The target was ureidoglycolate hydrolase from Alphaproteobacteria.

Target sequence: MIEKIFKPVKISKENFANYGDLISTNNVKPIDINNGYAKRFDNLANINTSKDQGKTIVSIFTALKRTFPMKINMMEKHPLGSQAFIPMKETTFLAFVAPQNNKPNIEKIESFIIPPGIGINYKPGTWHFPLISTENMNFLIVDRQGPGNNLVIEDLEKEKIILEY

Starting minibinder sequence: MLEELEEIEEDLQEMAKELFKELRRLQKIQEAFTEMGDNEKALETSKLLREVKALYGFVLYLDNEVDRLIAEEKKKEEEQ

Predicted complex (target, then binder):
Amino acid sequence: MIEKIFKPVKISKENFANYGDLISTNNVKPIDINNGYAKRFDNLANINTSKDQGKTIVSIFTALKRTFPMKINMMEKHPLGSQAFIPMKETTFLAFVAPQNNKPNIEKIESFIIPPGIGINYKPGTWHFPLISTENMNFLIVDRQGPGNNLVIEDLEKEKIILEY
Amino acid sequence: MLEELEEIEEDLQEMAKELFKELRRLQKIQEAFTEMGDNEKALETSKLLREVKALYGFVLYLDNEVDRLIAEEKKKEEEQ
Repeated sequence: MIEKIFKPVKISKENFANYGDLISTNNVKPIDINNGYAKRFDNLANINTSKDQGKTIVSIFTALKRTFPMKINMMEKHPLGSQAFIPMKETTFLAFVAPQNNKPNIEKIESFIIPPGIGINYKPGTWHFPLISTENMNFLIVDRQGPGNNLVIEDLEKEKIILEY
Repeated sequence: MLEELEEIEEDLQEMAKELFKELRRLQKIQEAFTEMGDNEKALETSKLLREVKALYGFVLYLDNEVDRLIAEEKKKEEEQ
């Protein structure tokens, strides 16, 4: 049996571009608003939920802390809508992703460390493992509600994938 | 203690396998209702999918936790 071991790298706008958006104030020029009492960091994510009469909804996920090393037994995608994950606490979380494809291409899997204060938004169809938090904490979720099949899951147990952190 | 943990893990893996089969079935049913234009039943099926997916995810989470405990028990035995 050969285990496939993945170690995450620090996320950047550039290395995440194939998968979605980085919701971050880093390297973004703000606009002063409210007579100087606030700054707006504009247009950080493309929320895309309208396909097949979908609508944007907001939810909260109460995530349980993961321990590592961790088996990655499946991946999922949402073909009809984007999905944003915004931490409600200053902490690190992880992403485990593959490019859009019929099935996840194991040779194209990447994993990312998302530093404190940064969120992500998956493009429609990005393969990912569900939310991986390093702490028990809440995440604000912006995604799609609507008709059609917005959940595709692939079983990866036979691939023997391990995420180390 | 190691044997008990390994039996629990085997049971969790079988549960995950069965839940994945049910996910596949519900997905096919949801697709069928969508193709027929029965959006009310397609939406109801999507709600069931979310519930079964949540159970599947939690069973996989438990499998990972038990796997960690097994690894710790094996490490203790090697250090003795």

All structures, and every judgment of whether a mutation strengthened, weakened or preserved binding, were computed rather than measured.

## Trial 1: Lys53 and Asp67

Relative to the starting design, the first parent, mutating Lys53 to Ile and Asp67 to Glu made the predicted interaction far weaker. On the binder's second helix, Lys53 had formed a salt bridge with target Glu76 and rested against target Leu151, while Asp67 had touched target Lys71. The variant could not be placed reliably on the target. Isoleucine cannot pair with an acid, which is a plausible cause, though the two mutations were not separated.

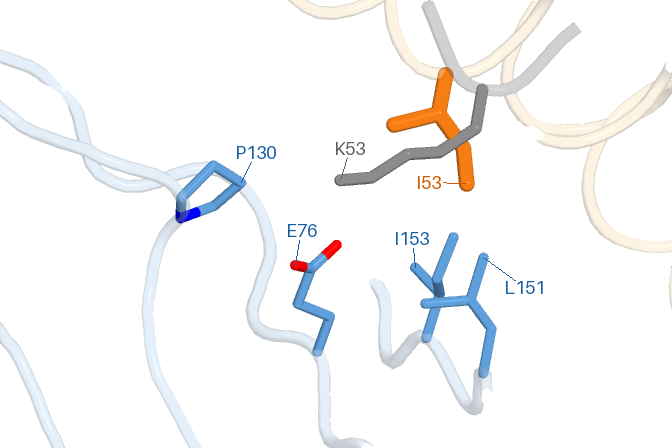
Lys53 to Ile near target Glu76, Pro130, Leu151 and Ile153, with the old side chain gray, the new one orange and target residues blue. These views use one predicted model apiece and draw its polar contacts as dashes; the text counts only contacts that most of the models share.

## Trial 2: Phe20 and Glu31

With Phe20 to Trp and Glu31 to Lys applied, predicted binding was reduced. In the parent's first helix, Phe20 lay across target Ile153, Glu154 and Asp155, and Glu31 hydrogen-bonded to target Asn149. No dependable model of the new complex emerged. The bulkier ring, the reversed charge or both may have been responsible, and neither was kept.

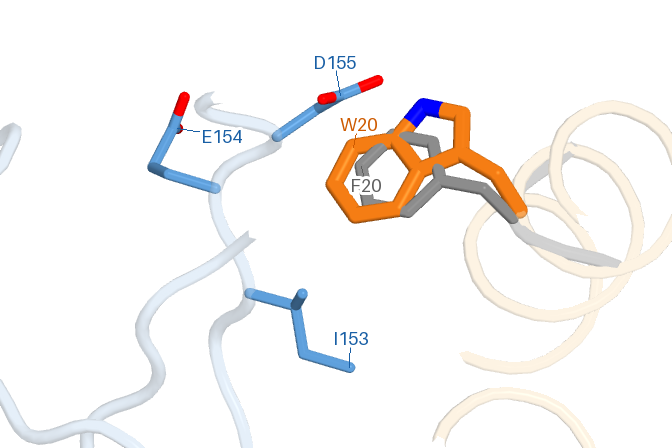
Phe20 to Trp beside target Ile153, Glu154 and Asp155.

## Trial 3: Phe20

When the binder took on Phe20 to Tyr, the result was essentially no change in computed binding. Tyrosine covered the same target residues, Ile153, Glu154 and Asp155. The ring shared by both side chains seemed sufficient, as the added hydroxyl found no hydrogen-bonding partner. Phe20 stayed.

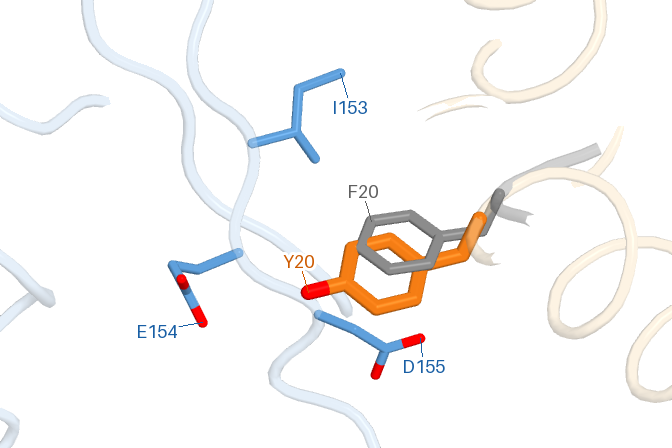
Phe20 to Tyr beside target Ile153, Glu154 and Asp155.

## Trial 4: Tyr61 and Glu65

Modelled binding after Tyr61 to Gln and Glu65 to Leu was worse than that of the parent. Both second-helix positions had faced one target loop, Tyr61 lying against its Leu64 and Arg66, and Glu65 hydrogen-bonding to its Thr67. The variant had no convincing placement and was dropped. Glutamine lacks a broad aromatic face and the leucine side chain cannot hydrogen-bond, so either could have loosened the hold on this loop.

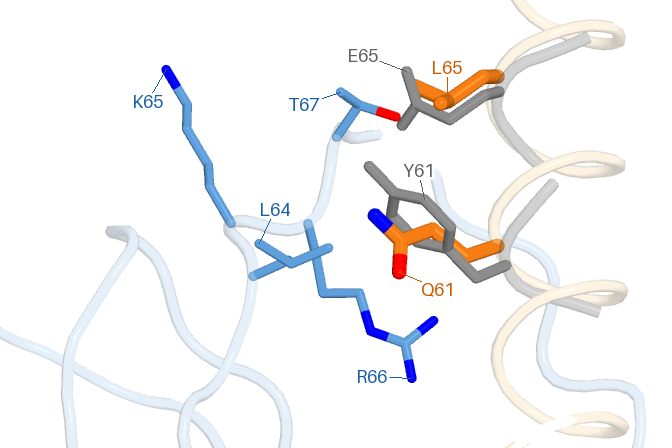
Tyr61 to Gln and Glu65 to Leu along target Leu64, Lys65, Arg66 and Thr67.

## Trial 5: Gln27

As for Gln27 to Tyr, the binder was predicted to end up binding worse. From the first helix, Gln27 had hydrogen-bonded to the backbone of target Leu151. With tyrosine, the arrangement of the complex became uncertain. In this parent, the rigid ring apparently could not make up for the flexible amide, and Gln27 was retained.

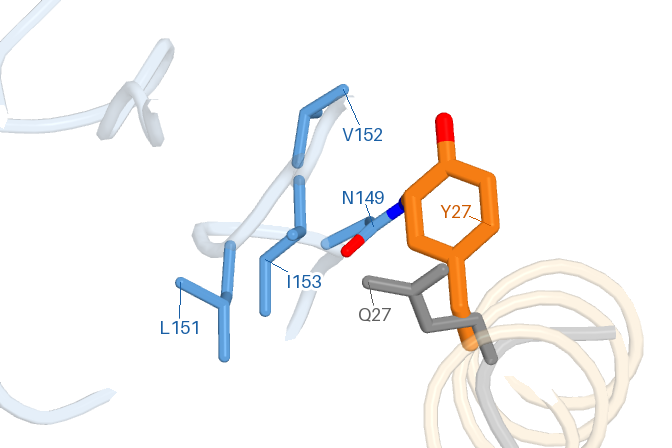
Gln27 to Tyr near target Asn149, Leu151, Val152 and Ile153.

## Trial 6: Gln27 and Asp63

The variant with Gln27 to Trp and Asp63 to Glu performed worse than the parent in the predictions. It lacked a well-defined binding mode and was set aside. Tryptophan removed the amide that had reached the backbone of target Leu151. Glutamate preserved the charge with which binder Asp63 had paired with target Lys71, but on a longer side chain. Either change in shape might have mattered.

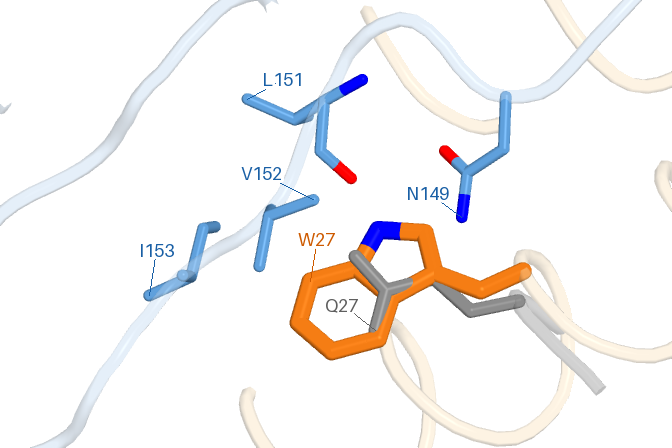
Gln27 to Trp near target Asn149, Leu151, Val152 and Ile153.

## Trial 7: Leu43

Relative to the parent, Leu43 to Met made the predicted interaction neither stronger nor weaker. Neither side chain kept up a contact with the target from this second-helix position, so exchanging one hydrophobic residue for another presumably altered little. The parent was unchanged.

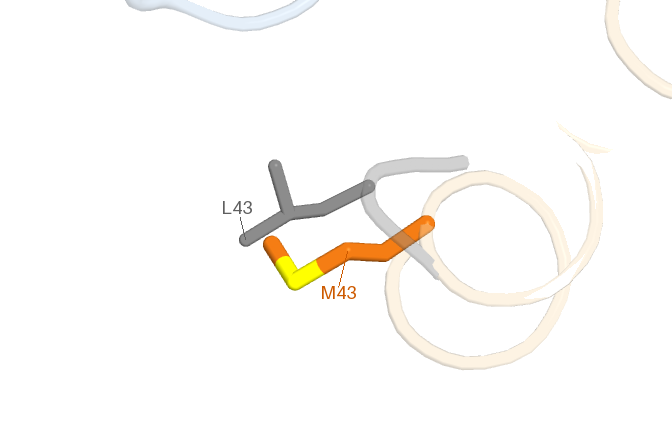
Leu43 to Met, with no target residue close enough to be drawn.

## Trial 8: Tyr61 and Asn64

With Tyr61 to Glu and Asn64 to Ile applied, computed binding was reduced. Binder Asn64 had nestled against target Met70 and Lys71 and hydrogen-bonded to the latter's backbone, which an isoleucine side chain cannot do. The ring that had met target Leu64 and Arg66 was also gone. Either loss could explain why the variant found no clear position on the target. It was not kept.

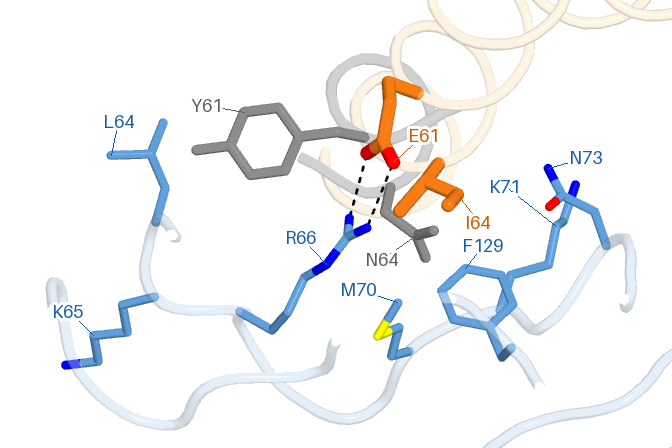
Tyr61 to Glu and Asn64 to Ile among target residues including Leu64, Arg66, Met70 and Lys71.

## Trial 9: Lys53

Giving the binder Lys53 to Asp resulted in a predicted loss of binding. A long, positive side chain that had paired with target Glu76 and touched target Leu151 became a short, negative one. The model was too uncertain to show new contacts, but a broken salt bridge and repulsion between acids were likely contributors. Here the loss could be traced to position 53 alone, and lysine stayed.

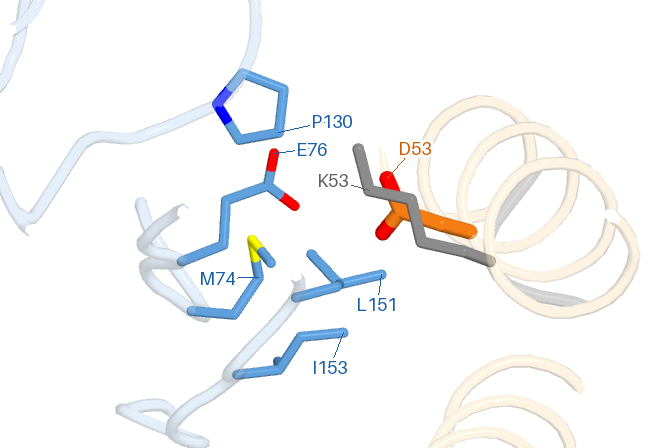
Lys53 to Asp near target Met74, Glu76, Pro130, Leu151 and Ile153.

## Trial 10: Gln30 and Thr45

Predicted binding after Gln30 to Asn and Thr45 to Val was on par with that of the parent. The shorter amide on the first helix still hydrogen-bonded to the backbone of target Gly148, although it no longer leaned on target Asn149. Binder position 45 had no lasting target contact before or after. Neither mutation was adopted from this trial.

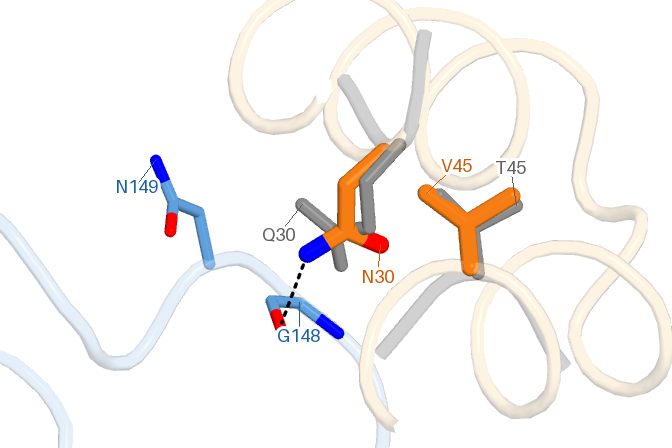
Gln30 to Asn and Thr45 to Val, with target Gly148 and Asn149.

## Trial 11: Gln30 and Gly57

With Gln30 to Asn and Gly57 to Val, the binder ended up with better predicted binding. Asn30 again bonded to the backbone of target Gly148. Where glycine had made no consistent contact, Val57 reached from the second helix to target Met74 and Pro130. Binder Leu23, Thr34 and Asn39 also gained contacts with target Ile153, Gly148 and Pro147, respectively.

Filling space against a hydrophobic patch is a reasonable explanation, since Asn30 had brought no evident gain in trial 10, but Val57 was never tested alone. This double mutant became the parent.

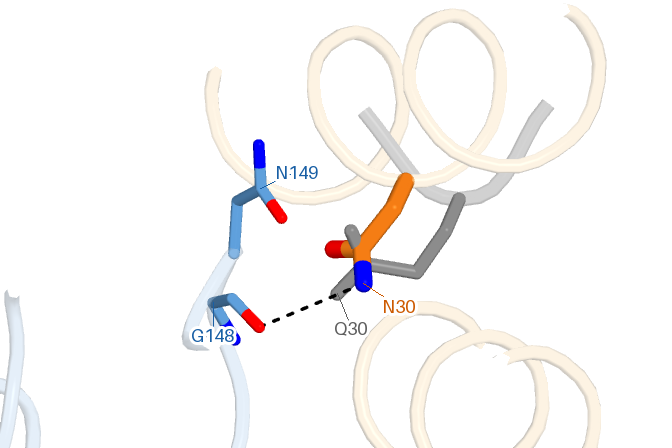
Gln30 to Asn beside target Gly148 and Asn149.

## Trial 12: Asn30

Against the target, the Asn30 to Phe variant was predicted to perform worse than the new parent. The ring lay against target Gly148 and Asn149 but could not supply the hydrogen bond to the backbone. The recently gained contacts of binder Leu23, Thr34 and Asn39 disappeared too. This glycine-rich target loop seemed to suit a compact polar partner at position 30, and Asn30 stayed.

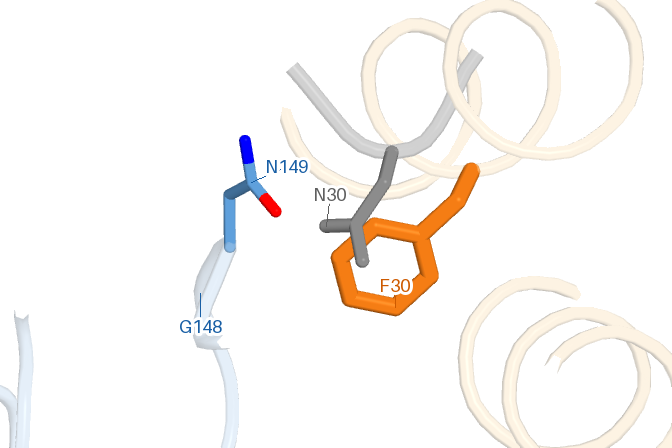
Asn30 to Phe beside target Gly148 and Asn149.

## Trial 13: Glu10 and Leu43

Relative to the parent, Glu10 to Lys and Leu43 to Met left the modelled interaction about as strong. Position 10 had no regular target partner in either form. Leu43 touched target Gly146 in this parent, and methionine extended that contact to Pro147. Binder Tyr56 gained a hydrogen bond to target Asp155, but Asn30 lost its bond to target Gly148 and Val57 parted from target Pro130. These shifts may have cancelled out, and the parent was retained.

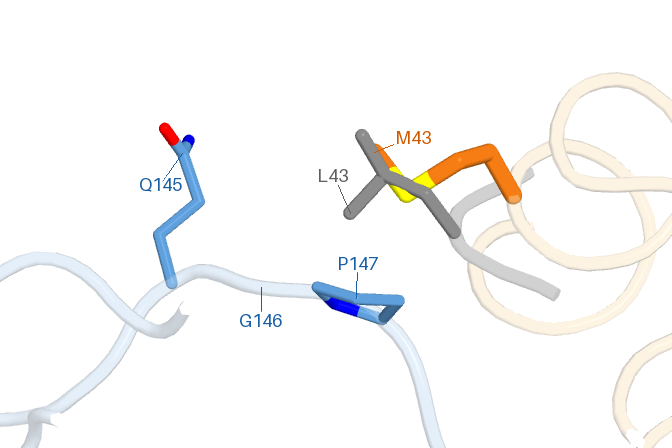
Leu43 to Met near target Gln145, Gly146 and Pro147.

## Trial 14: Tyr61 and Asp63

With Tyr61 to Glu and Asp63 to Gln applied, expected binding was reduced. Glu61 traded the ring's packing against target Leu64 and Arg66 for a salt bridge to Arg66. Target Lys71 lost its salt bridges with binder positions 63 and 9 and paired with Asp67 instead. Binder Tyr56 gained a hydrogen bond to target Asp155, while Val57 and Asn64 drew away from target Pro130 and Met70, respectively. The new polar contacts apparently did not repay the losses, and both mutations were dropped.

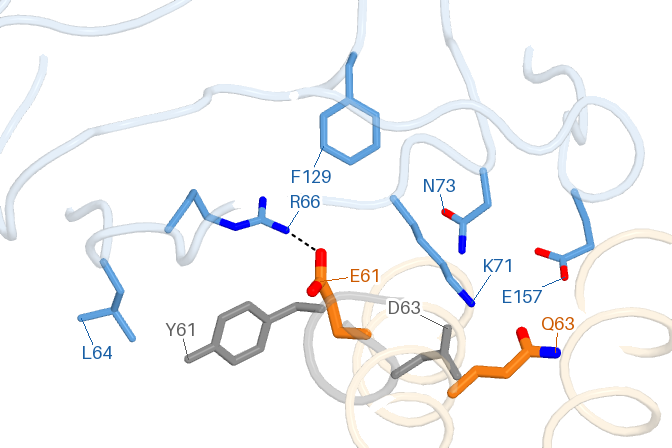
Tyr61 to Glu and Asp63 to Gln among target residues including Leu64, Arg66 and Lys71.

## Trial 15: Arg24 and Leu43

When the binder took on Arg24 to Gln and Leu43 to Met, predicted binding hardly changed. Position 24 on the first helix gave up its salt bridge with target Glu154, while Met43 spread along target Gln145, Gly146 and Pro147. Binder Tyr56 again bonded to target Asp155, but Val57 left target Pro130, and Tyr61 left target Leu64 and Arg66. The salt bridge seemed dispensable, at least in this combination. The parent stayed.

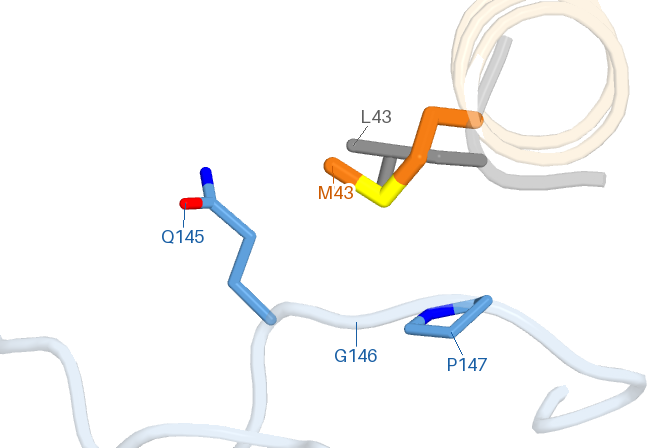
Leu43 to Met alongside target Gln145, Gly146 and Pro147.

## Trial 16: Gln27 and Arg68

Computed binding after Gln27 to Tyr and Arg68 to His was far better than that of the parent. In place of glutamine's bond to target Leu151, Tyr27 lay against target Asn149 and hydrogen-bonded to it through its own backbone. On the second helix, His68 kept arginine's packing against target Thr67 and added a hydrogen bond to the backbone of target Pro69. Binder Asn30 took over from Glu31 in bonding to target Asn149, and Ser46 bonded to the backbone of target Gly148, while Leu60 lost touch with target Met74.

Tyr27 alone had been unfavorable in trial 5. The difference could have come from His68, from the presence of Asn30 and Val57, or from their combination. Both mutations were carried forward.

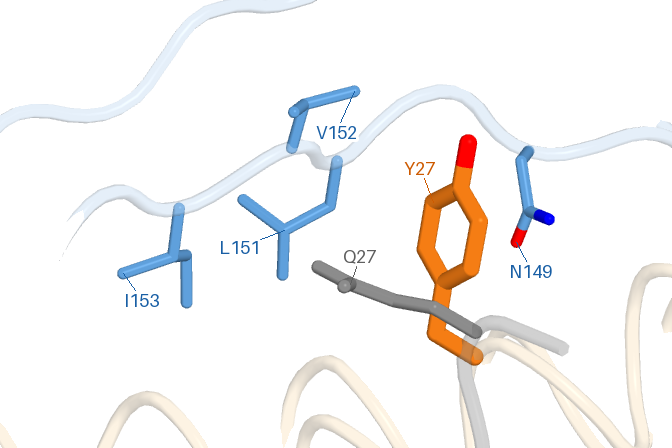
Gln27 to Tyr near target Asn149, Leu151, Val152 and Ile153.

## Trial 17: Glu9

As for Glu9 to Met, the binder was predicted to bind about as well as before. The first-helix glutamate had formed a salt bridge with target Lys71, which methionine only grazed. Binder Leu60 and Asp67 picked up contacts with target Met74 and Lys71, respectively. Binder Asp63 still paired with that lysine, perhaps making Glu9 redundant. The mutation was not adopted.

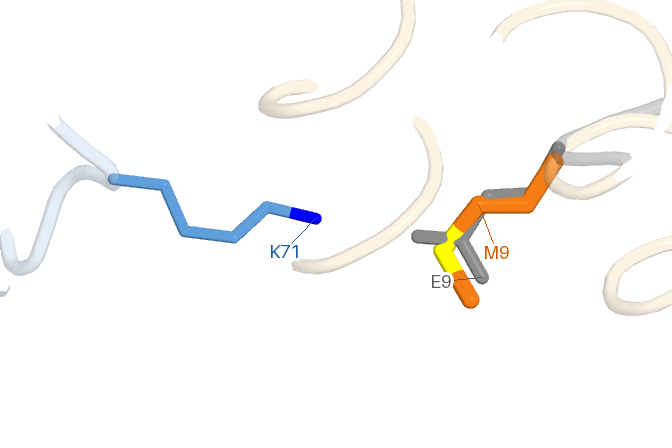
Glu9 to Met near target Lys71.

## Trial 18: Ala42

Against the target, the Ala42 to Ser variant performed better than the parent in the predictions. This second-helix serine preserved alanine's contact with target Pro147 and added a hydrogen bond to the backbone of target Gly148. Binder Asp67 came to touch target Lys71, while Thr34 left target Gly148 and His68 lost its bond to target Pro69. A hydroxyl probably suited the spot because it could engage the loop backbone with little added bulk. The mutation was kept.

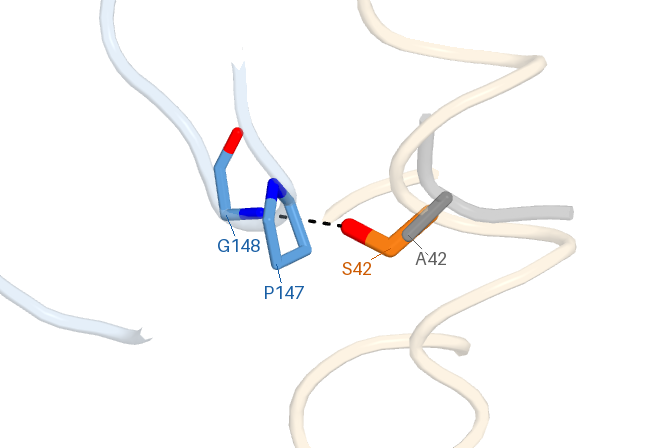
Ala42 to Ser beside target Pro147 and Gly148.

## The final design

The best design overall came from trial 18 and carried Gln27 to Tyr, Gln30 to Asn, Ala42 to Ser, Gly57 to Val and Arg68 to His. Its predicted binding was far better than that of the starting design, and its interface was modelled with confidence.

Final sequence: MLEELEEIEEDLQEMAKELFKELRRLYKINEAFTEMGDNEKSLETSKLLREVKALYVFVLYLDNEVDHLIAEEKKKEEEQ

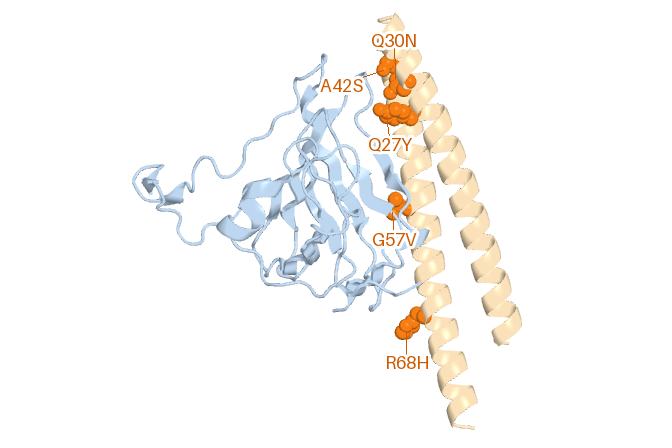
The whole final complex, with the target pale blue, the binder pale orange and the side chains that differ from the start as orange spheres.

## What the target wanted from a binder

The predictions favored small polar side chains facing the target loop from Gly146 to Asn149. Binder Asn30, Ser42 and Ser46 all hydrogen-bonded to the backbone of target Gly148, and Ser42 was the only gain isolated to a single mutation. Tyr27 fitted beside target Asn149, but was favored only in the company of Asn30, Val57 and His68.

Along the second helix, the favored designs had a positive Lys53 opposite target Glu76 and a compact hydrophobic Val57 at target Pro130. They also kept an aromatic Tyr61 by target Leu64 and Arg66, an acidic Asp63 and the amide of Asn64 at target Lys71, and polar Glu65 and His68 at target Thr67. Apart from Lys53, the evidence for these positions came from paired mutations.

The predictions argued against an acid at binder position 53, phenylalanine at 30, and combinations that replaced Tyr61 along with a polar neighbor. Tyr20, Met43 and variants lacking the salt bridge of Glu9 or Arg24 were tolerated, but brought no predicted gain.